A glutamate sits partway along a helix of an OmpA-like domain-containing protein from Cyanophyceae, with hydrophobic side chains beside it and arginines on either side. That protein is the target here, and the binder is a nanobody of 117 residues. Every structure and outcome below is a computed prediction, and none comes from an experiment.

Target sequence: MAKKIEENFNKYDIDTVVVVGQTDGQSVGNRVSNLDKTLEKSATGNLPISKLTPGSNADLGLIRALAVVKELQRIFADNNPVETLDAQKSFRAYSAGQLTLPNGTFAEPNPKPDAQRRRIEIRFTKTRKTITAE

Starting nanobody: QVQLVESGGGLVQAGGSLRLSCAASGITSYLYNMAWYRQDPGKQRALVARISFIGYTKYDDSVKGRFTISRDNAKNTVHLQMNSLKPEDTAVYYCNAEDLLTGEQYWGQGTQVTVSS

A model of the two together, with the target as the first chain:
């Protein structure tokens, strides 16, 4: 996969790997998020993923996506001592939370556990101009 | 309740082949790496091969080109095909799984591989 990611960057004018974490509709329970204090330390520093506590499915999806991004960055670094990618610029973690079915459409509310919805999606994309809403 | 059970070890002549298998049970996440380590008497366990949750493989230099790691996600198994075996490959081989979310590592009981000259 890491060599395939590198081949895609070279072959298809792609500059970014986007990782999207998805959950089912089951509540994370009465847990309290610590992400305001921990997310950046884990994303850019040495705080282990295991220290991040989700307070919602959106948080859980993001934690899962970040774990994957950090592993991809490690794999890429092992194979590419002379960087062709800025590891911080080329990998992005997002969460879809419980909002998306595997086919990409919006999920209706459903608290029932569903292992098929607990997924990680990896996308190869070109960074594009952002339309900012004010 | 994650359990890893190795099989396929044994005695083999130099130049021969063995295939190690590891069956994992109790893994409920997609986000785990699997690996094979080996331990010589009196030494620390050393990485032999790793396969990531996405299928990326990494090998110790001493086994590159001779060993191949693979995983079957449907069966939750990992395999190590060991070809062109040398007496230096004699060791206890351990299956390993690493959960990327918790950082927990799980180990099998080990399987002996003995390569005679």
């Amino acid at each position: 996969m890491a060599k395939k990611i590198e081949e895609n960057f070279n072959k298809y004018d792609i500059d970014t790997v986007v990782v999207v974490g998805q959950t089912d509709g089951q509540s994370v329970g009465n847990r309290v998020s610590n992400l305001d204090k921990t997310l950046e330390k884990s994303a850019t520093g040495n705080l282990p993923i295991s220290k991040l506590t989700p307070g919602s499915n959106a948080d859980l999806g993001l934690i899962r996506a970040l774990a994957v991004v950090k592993e991809l960055q490690r794999i890429f670094a092992d194979n590419n001592p002379v960087e062709t990618l800025d590891a911080q610029k080329s990998f992005r973690a997002y969460s879809a939370g419980q909002l998306t079915l595997p086919n990409g459409t919006f999920a209706e509310p459903n608290p029932k556990p569903d292992a098929q919805r607990r997924r990680i999606e990896i996308r190869f994309t070109k960074t594009r101009k952002t339309i900012t809403a004010e | 309740q994650v359990q890893l059970v190795e099989s396929g070890g044994g005695l083999v002549q130099a130049g021969g082949s063995l295939r190690l298998s590891c069956a994992a049970s109790g893994i409920t996440s997609y986000l785990y790496n699997m690996a094979w380590y080996r331990q010589d008497p009196g030494k620390q366990r050393a990485l032999v091969a790793r396969i990531s949750f996405i299928g990326y493989t990494k090998y110790d230099d001493s086994v590159k080109g001779r060993f191949t790691i693979s995983r079957d996600n449907a069966k939750n198994t990992v395999h190590l095909q060991m070809n062109s075996l040398k007496p230096e490959d004699t060791a206890v081989y351990y299956c390993n799984a690493e959960d990327l979310l918790t950082g927990e590592q799980y180990w099998g009981q080990g399987t002996q591989v003995t390569v005679s000259s």

Residues are numbered sequentially along each chain, without an antibody numbering scheme. The glutamate is target Glu71, and at the start it touches all three binding loops of the nanobody, through Asn33 in CDR1, Phe53 in CDR2 and Leu100 in CDR3. All mutations are in the binder, and each variant is compared with its parent, the best design so far.

Problem: Would Gly55Asp in CDR2, with Thr102Ser and Gly103Glu in CDR3, be expected to raise or lower binding?

Solution: Raise it, most likely, and this variant becomes the parent. Gly103 has no lasting contact, whereas Glu103 lies against target Pro48, Ile49 and Ser50, hydrogen bonding to the backbone of the last two and to Ser50 itself. Position 55 stays clear of the target, and 102 only grazes it. Binder Tyr30 also gains contact with target Arg118, and binder Glu98 pairs with target Arg74. Glu103 is the likeliest contributor, though the mutations arrive together.

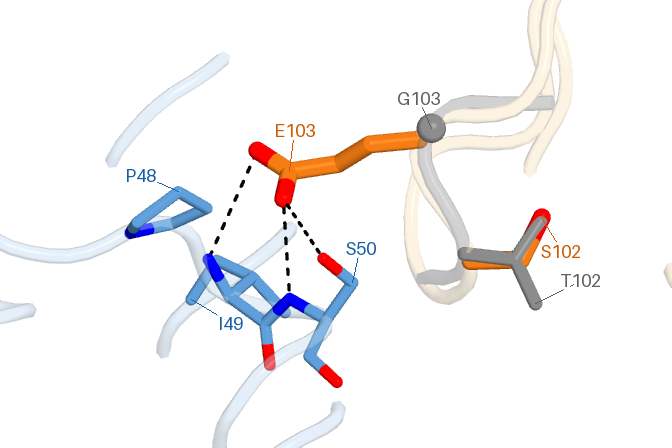
Gly103Glu and Thr102Ser near target Pro48, Ile49 and Ser50, with old side chains in gray, new ones in orange and target residues in blue. Throughout, dashed lines are the polar contacts of just the one model drawn; some don't hold up in repeat predictions, and the text doesn't count them.

Problem: If you tried Tyr30Asp in CDR1, what would you anticipate?

Solution: A predicted improvement, and the mutation is carried forward. The tyrosine rests on target Arg118, Arg119 and Ile120, while the aspartate forms a salt bridge with target Arg64. In this arginine-rich corner, a complementary charge appears to be worth more than a ring's broad contact.

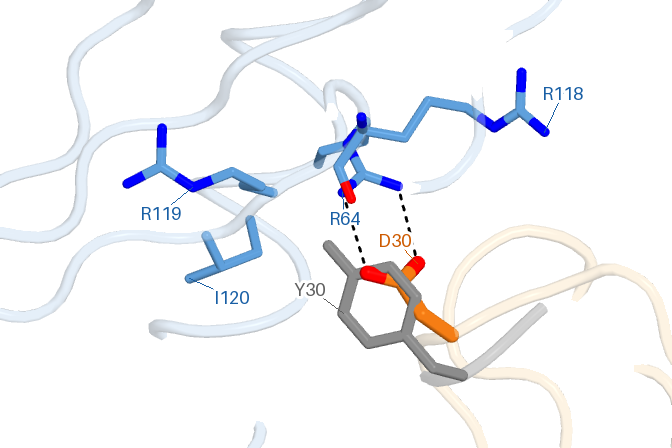
Tyr30Asp with target Arg64, Arg118, Arg119 and Ile120.

Problem: Does a variant with Phe53Tyr, Ile54Ser and Glu103Asp retain less predicted affinity than the parent?

Solution: Yes, far less. Tyr53 still covers target Val68 and Glu71, but Ser54 gives up the isoleucine's contact with target Ile75 and only brushes target Met1. The shorter Asp103 keeps the hydrogen bonds yet no longer lies against target Pro48 and Ile49. Lost packing at either position could be responsible.

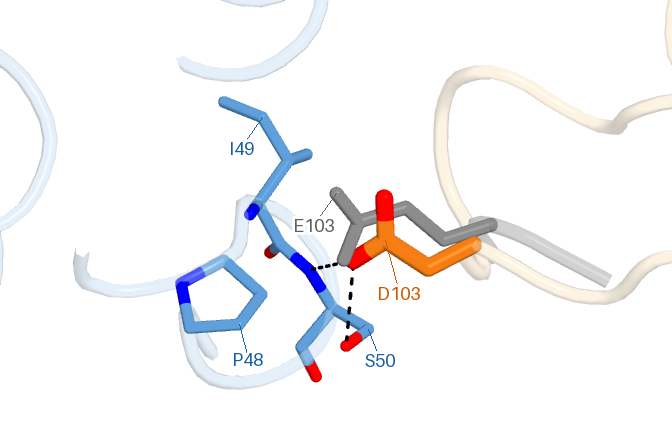
Glu103Asp with target Pro48, Ile49 and Ser50.

Problem: Does Gln105Asn, at the end of CDR3, leave predicted binding unchanged?

Solution: Yes, essentially, and the parent stays. Neither amide makes a persistent contact with the target, so shortening the side chain has little to disturb.

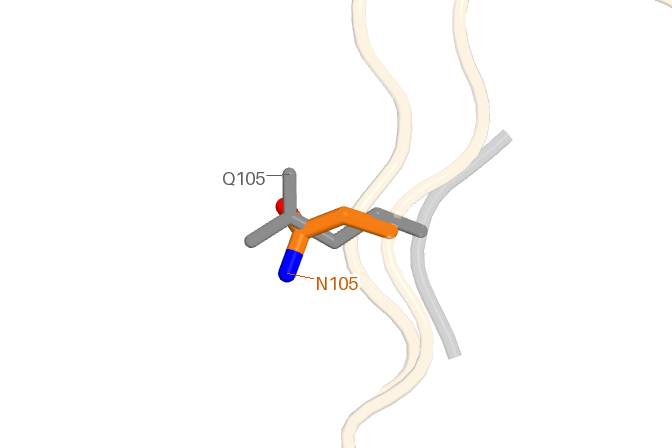
Gln105Asn, with no target residue near enough to draw.

Problem: What is the expected binding outcome of Glu103Pro?

Solution: Probably a steep decline. Proline touches only target Ser50, losing the glutamate's hydrogen bonds and its contact with target Pro48 and Ile49. Its side chain cannot accept a hydrogen bond, and its ring may also constrain CDR3. This single mutation supports the idea that Glu103 anchors the loop.

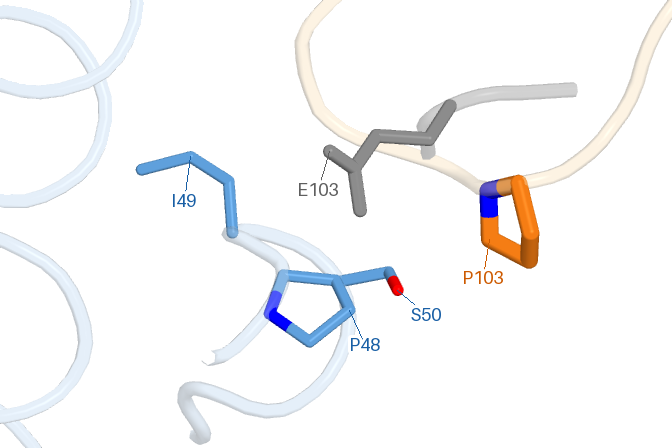
Glu103Pro with target Pro48, Ile49 and Ser50.

Problem: Would Glu104Val be predicted to disrupt binding?

Solution: No, binding looks undisturbed, and the parent is retained. Neither glutamate nor valine at 104 engages the target, which probably explains why this charge is dispensable right next to one that matters.

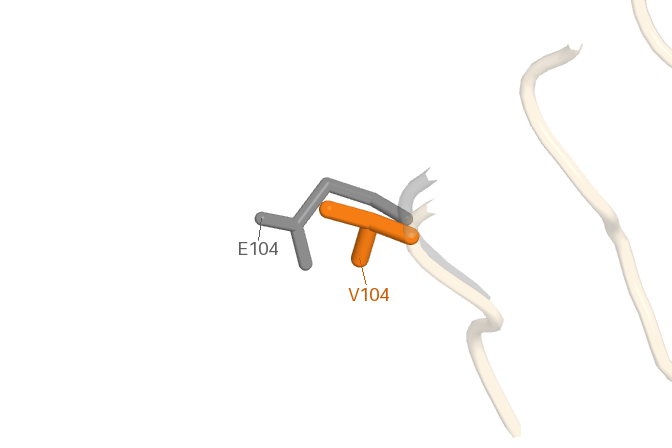
Glu104Val, with no target residue within drawing range.

Problem: Would Arg50Gly, Phe53Asn and Tyr56Ser, all in CDR2, be expected to raise or lower binding?

Solution: Lower it sharply, with no reliable placement of the nanobody. In the parent, Phe53 covers target Val68 and Glu71, and Tyr56 lies on target Ala2, Ile75 and Asn79, hydrogen bonding to the last. Removing both rings plausibly costs more than any relief from removing binder Arg50, which sits near the similarly charged target Arg74.

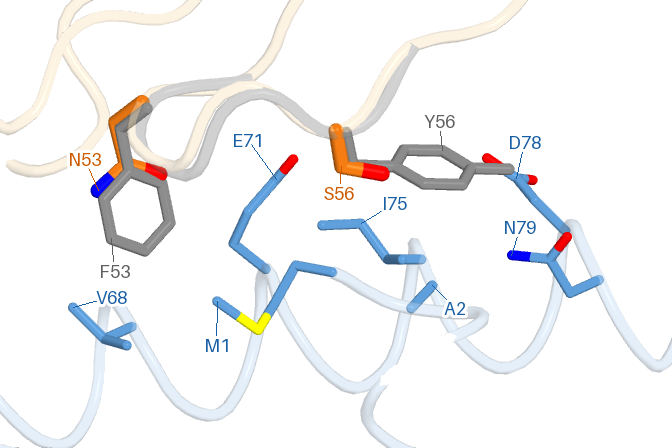
Tyr56Ser and Phe53Asn laid onto the parent's pose, with target residues including Val68, Glu71, Ile75 and Asn79.

Problem: If you tried Phe53Ile alone, what would you anticipate?

Solution: Essentially no change in predicted binding, so the parent stands. Isoleucine keeps the contact with target Val68 and drops the one with target Glu71. A branched hydrophobic side chain seems to serve as well as a ring here.

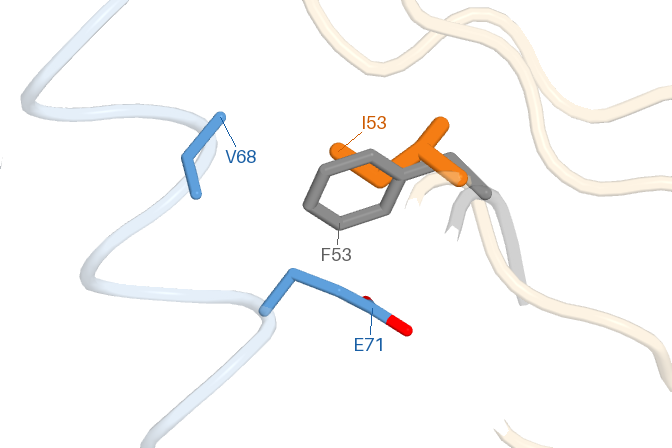
Phe53Ile with target Val68 and Glu71.

Problem: Does a variant with Asn33His, Ile54Tyr, Tyr56Ile and Lys58Gln retain less predicted affinity than the parent?

Solution: Yes, much less. His33 lacks the asparagine's hydrogen bond to target Glu71, and Ile56 lacks the tyrosine's bond to target Asn79. Gln58 trades a salt bridge with target Asp78 for a hydrogen bond. Binder Glu98 loses target Arg74, and binder Glu103 loses target Ile49. Tyr54 reaches target Ile120 and Ile122 and bonds to the Ile120 backbone, but that apparently cannot offset so many polar losses.

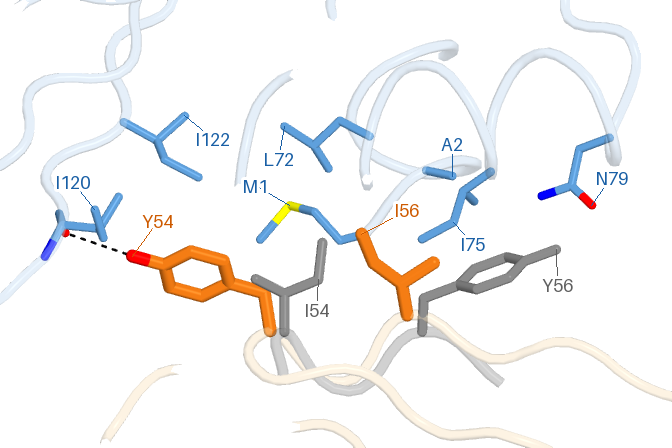
Ile54Tyr and Tyr56Ile with target residues including Met1, Ile75, Asn79, Ile120 and Ile122.

Problem: Do Ser52Ala, Phe53Ile, Ile54Met and Glu104Val together leave predicted binding unchanged?

Solution: No, it goes up, and all four pass into the new parent. Ile53 now meets target Leu72 as well as Val68 and Glu71, and Met54 leaves target Met1 and Ile75 for target Ile5. Binder Tyr56 exchanges its hydrogen bond to target Asn79 for bonds to target Glu6 and the Ile5 backbone, while binder Glu98 loses its salt bridge. Ala52 only skims the helix, and Val104 makes no steady contact.

Phe53Ile and Glu104Val are each neutral alone, so the gain presumably comes from the other two or from the combination, perhaps through a better fit of CDR2 against the target's N-terminal segment.

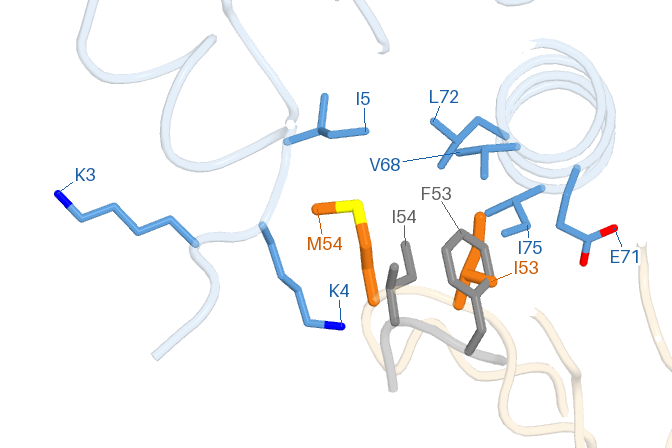
Ile54Met and Phe53Ile with target residues including Ile5, Val68, Glu71, Leu72 and Ile75.

Problem: What is the expected binding outcome of Arg50Lys, Ala52Ile and Leu100Ser?

Solution: Probably much diminished binding. Lys50 keeps a positive charge near target Arg74 without the arginine's packing against it, and Ser100 hardly reaches target Glu71, on which the leucine rests. The bulkier Ile52 presses on target Glu71 and Ile75, while binder Ile53 loses target Glu71 and Leu72, and binder Leu31 loses target Val68. Crowding at 52 and a gap at 100 are both plausible causes.

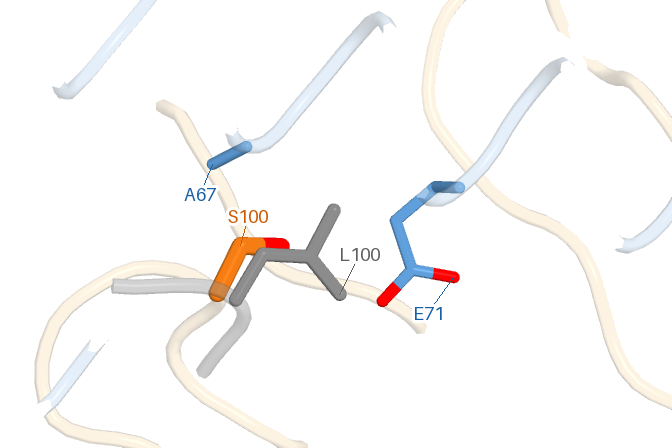
Leu100Ser with target Ala67 and Glu71.

Problem: Would Leu31Phe in CDR1 be predicted to disrupt binding?

Solution: Yes, binding declines. Leucine spans target Arg64 and Val68, whereas phenylalanine keeps Arg64 but leaves Val68 for target Arg119 and Ile120. Binder Asp30 also loses its salt bridge, so the larger ring seems to gain its contacts at the expense of a useful neighbor.

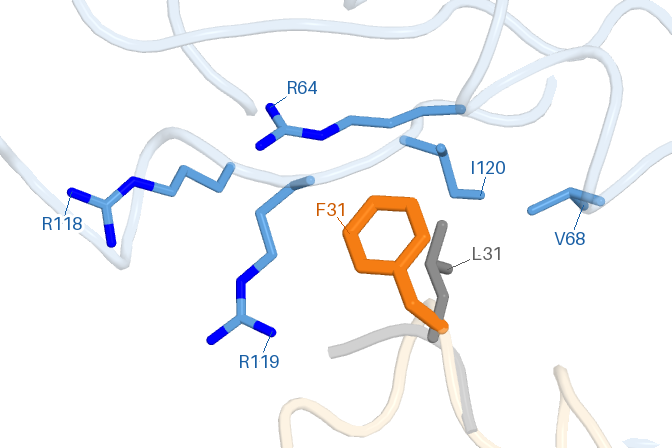
Leu31Phe with target Arg64, Val68, Arg118, Arg119 and Ile120.

Problem: Would Leu31Gln, Ala52Asp, Lys58Trp and Glu103Trp be expected to raise or lower binding?

Solution: Lower it greatly, and the modelled complex is too uncertain to read contacts from. Judging from the parent, the variant removes a leucine from target Val68, the salt bridge to target Asp78 and the glutamate that bonds to target Ile49 and Ser50. It may also put a negative charge near target Glu71. Any of these could contribute.

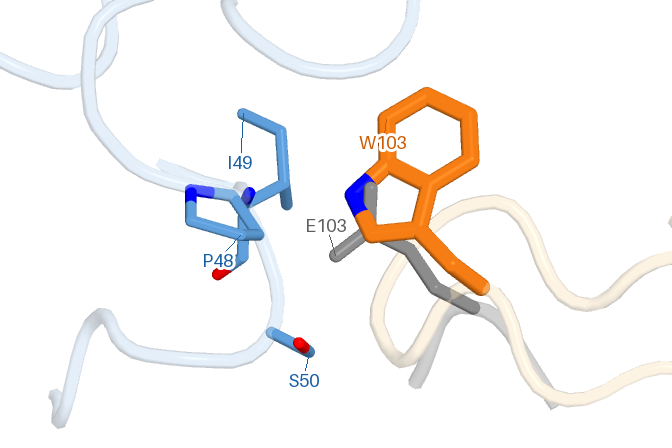
Glu103Trp laid onto the parent's pose, with target Pro48, Ile49 and Ser50.

Problem: If you tried Asp55Ile in CDR2, what would you anticipate?

Solution: A large predicted decline. In the current parent, Asp55 makes a backbone hydrogen bond with target Lys4, which the isoleucine replaces with packing on target Met1. Binder Ile53 loses target Val68, binder Met54 loses target Ile5, and binder Tyr56 swaps its bond to the Ile5 backbone for one to target Asn79. The spread of these changes suggests that the aspartate helps position the whole loop.

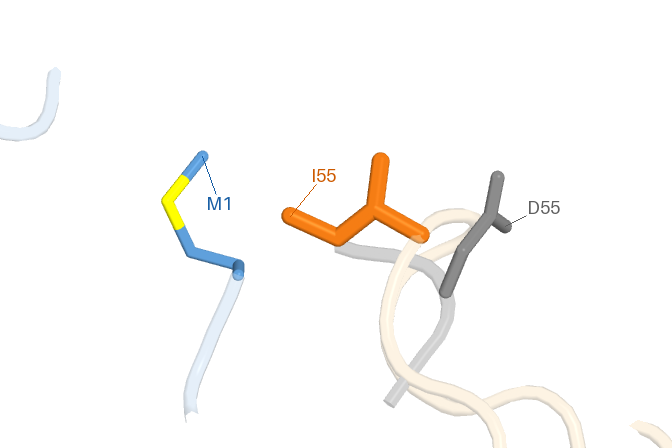
Asp55Ile with target Met1.

Problem: Does the Tyr56Phe variant retain less predicted affinity than the parent?

Solution: Yes, it retains less. Phenylalanine still lies on target Ile75 and Phe76 and finds other hydrophobic partners, including target Leu72. Without the hydroxyl, however, the hydrogen bonds to target Glu6 and the Ile5 backbone are gone, and the added nonpolar contact does not appear to replace them.

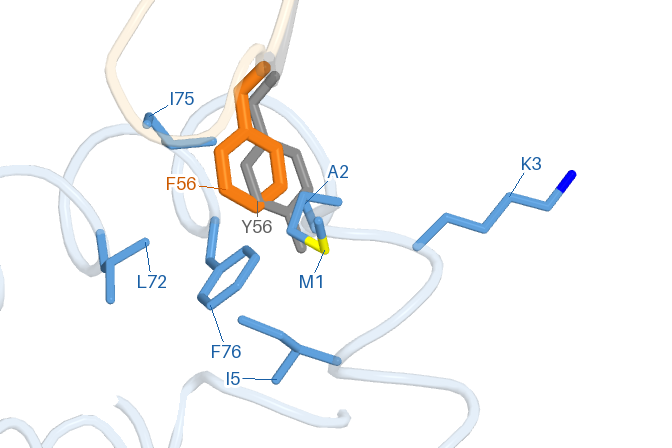
Tyr56Phe with target residues including Ile5, Leu72, Ile75 and Phe76.

Problem: Do Asp30Trp, Met54Gln, Asp55Tyr and Lys58His together leave predicted binding unchanged?

Solution: No, it falls a long way. Trp30 spreads over target Arg64, Arg118, Arg119 and Ile120, and His58 touches target Asp78, but neither keeps its predecessor's salt bridge. Gln54 loses target Ile5, Tyr55 loses the bond to target Lys4, and binder Tyr56 no longer bonds to target Ile5 or Glu6. The damage cannot be pinned on one mutation.

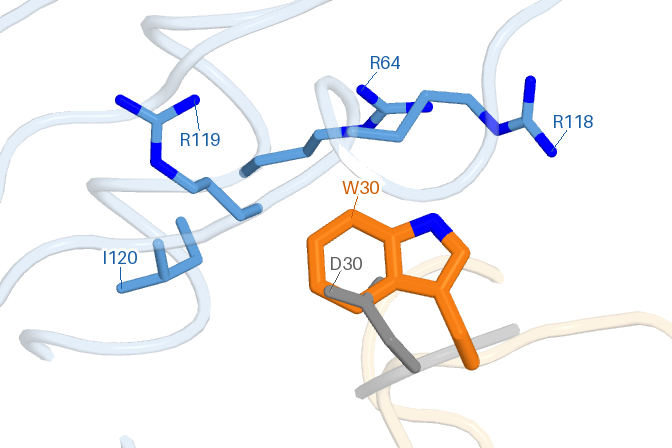
Asp30Trp with target Arg64, Arg118, Arg119 and Ile120.

Problem: What is the expected binding outcome of Leu100Gly in CDR3?

Solution: Probably a severe loss. Glycine has no side chain to rest on target Glu71 and only grazes target Ile49 and Ala67. Over in CDR2, binder Met54 loses target Ile5 and binder Tyr56 loses target Glu6. The leucine may steady the whole pose, either by filling space against the helix or by keeping CDR3 less flexible.

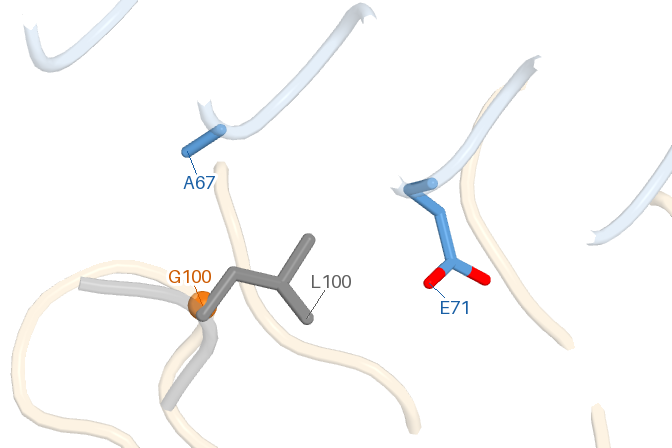
Leu100Gly with target Ala67 and Glu71.

Problem: Would Asp30Leu, Asp55Leu, Leu100Gly and Ser102Thr be predicted to disrupt binding?

Solution: Yes, heavily, and no dependable binding pose emerges. Leu100Gly is already very costly alone. The variant also removes the aspartates that engage target Arg64 and Lys4, while position 102 has only a glancing contact with target Ser50 to lose. The separate effects cannot be resolved.

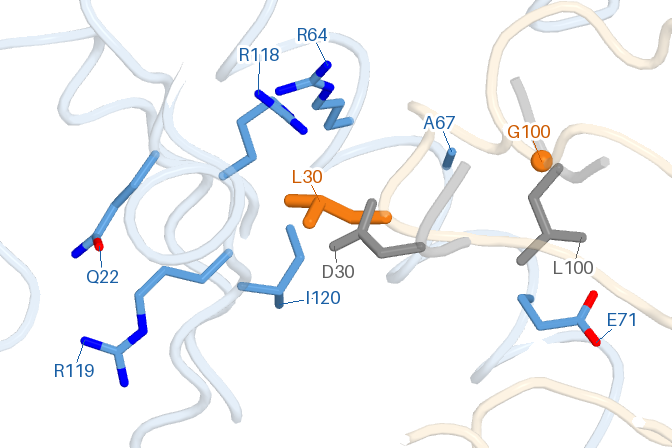
Asp30Leu and Leu100Gly with target residues including Arg64, Ala67, Glu71 and Arg118.

The best design overall carries Tyr30Asp, Ser52Ala, Phe53Ile, Ile54Met, Gly55Asp, Thr102Ser, Gly103Glu and Glu104Val. It is predicted to bind far better than the starting nanobody, and its interface is modelled with confidence.

Final nanobody: QVQLVESGGGLVQAGGSLRLSCAASGITSDLYNMAWYRQDPGKQRALVARIAIMDYTKYDDSVKGRFTISRDNAKNTVHLQMNSLKPEDTAVYYCNAEDLLSEVQYWGQGTQVTVSS

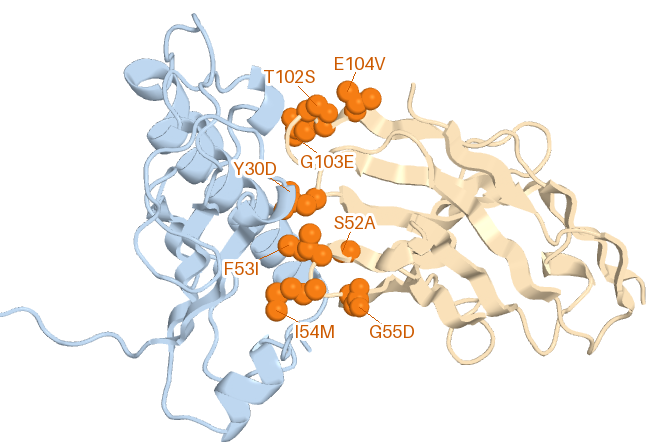
The whole final complex, with the target in pale blue, the binder in pale orange and the side chains that differ from the start as orange spheres.

For this target, the predictions favor a binder with hydrophobic side chains along the helix that carries target Glu71. That means leucine at binder position 31 against target Arg64 and Val68, isoleucine or phenylalanine at 53 over target Val68, and leucine at 100 on Glu71 itself.

Around this center they favor well-placed polar groups: binder Asp30 opposite target Arg64, binder Glu103 reaching target Ile49 and Ser50, and binder Asp55 and Tyr56 bonding to the target's N-terminal segment. The best design also has a small residue at 52, Met54 on target Ile5, Asn33 bonded to target Glu71 and Lys58 paired with target Asp78, although none of these positions is tested alone.

The predictions argue against rings at binder positions 30 and 31, isoleucine at 55, losing the hydroxyl at 56, glycine at 100 and proline at 103. Positions 104 and 105 tolerate the changes tried. Repeatedly, a design that gains nonpolar contact while losing a salt bridge or hydrogen bond is predicted to bind less well.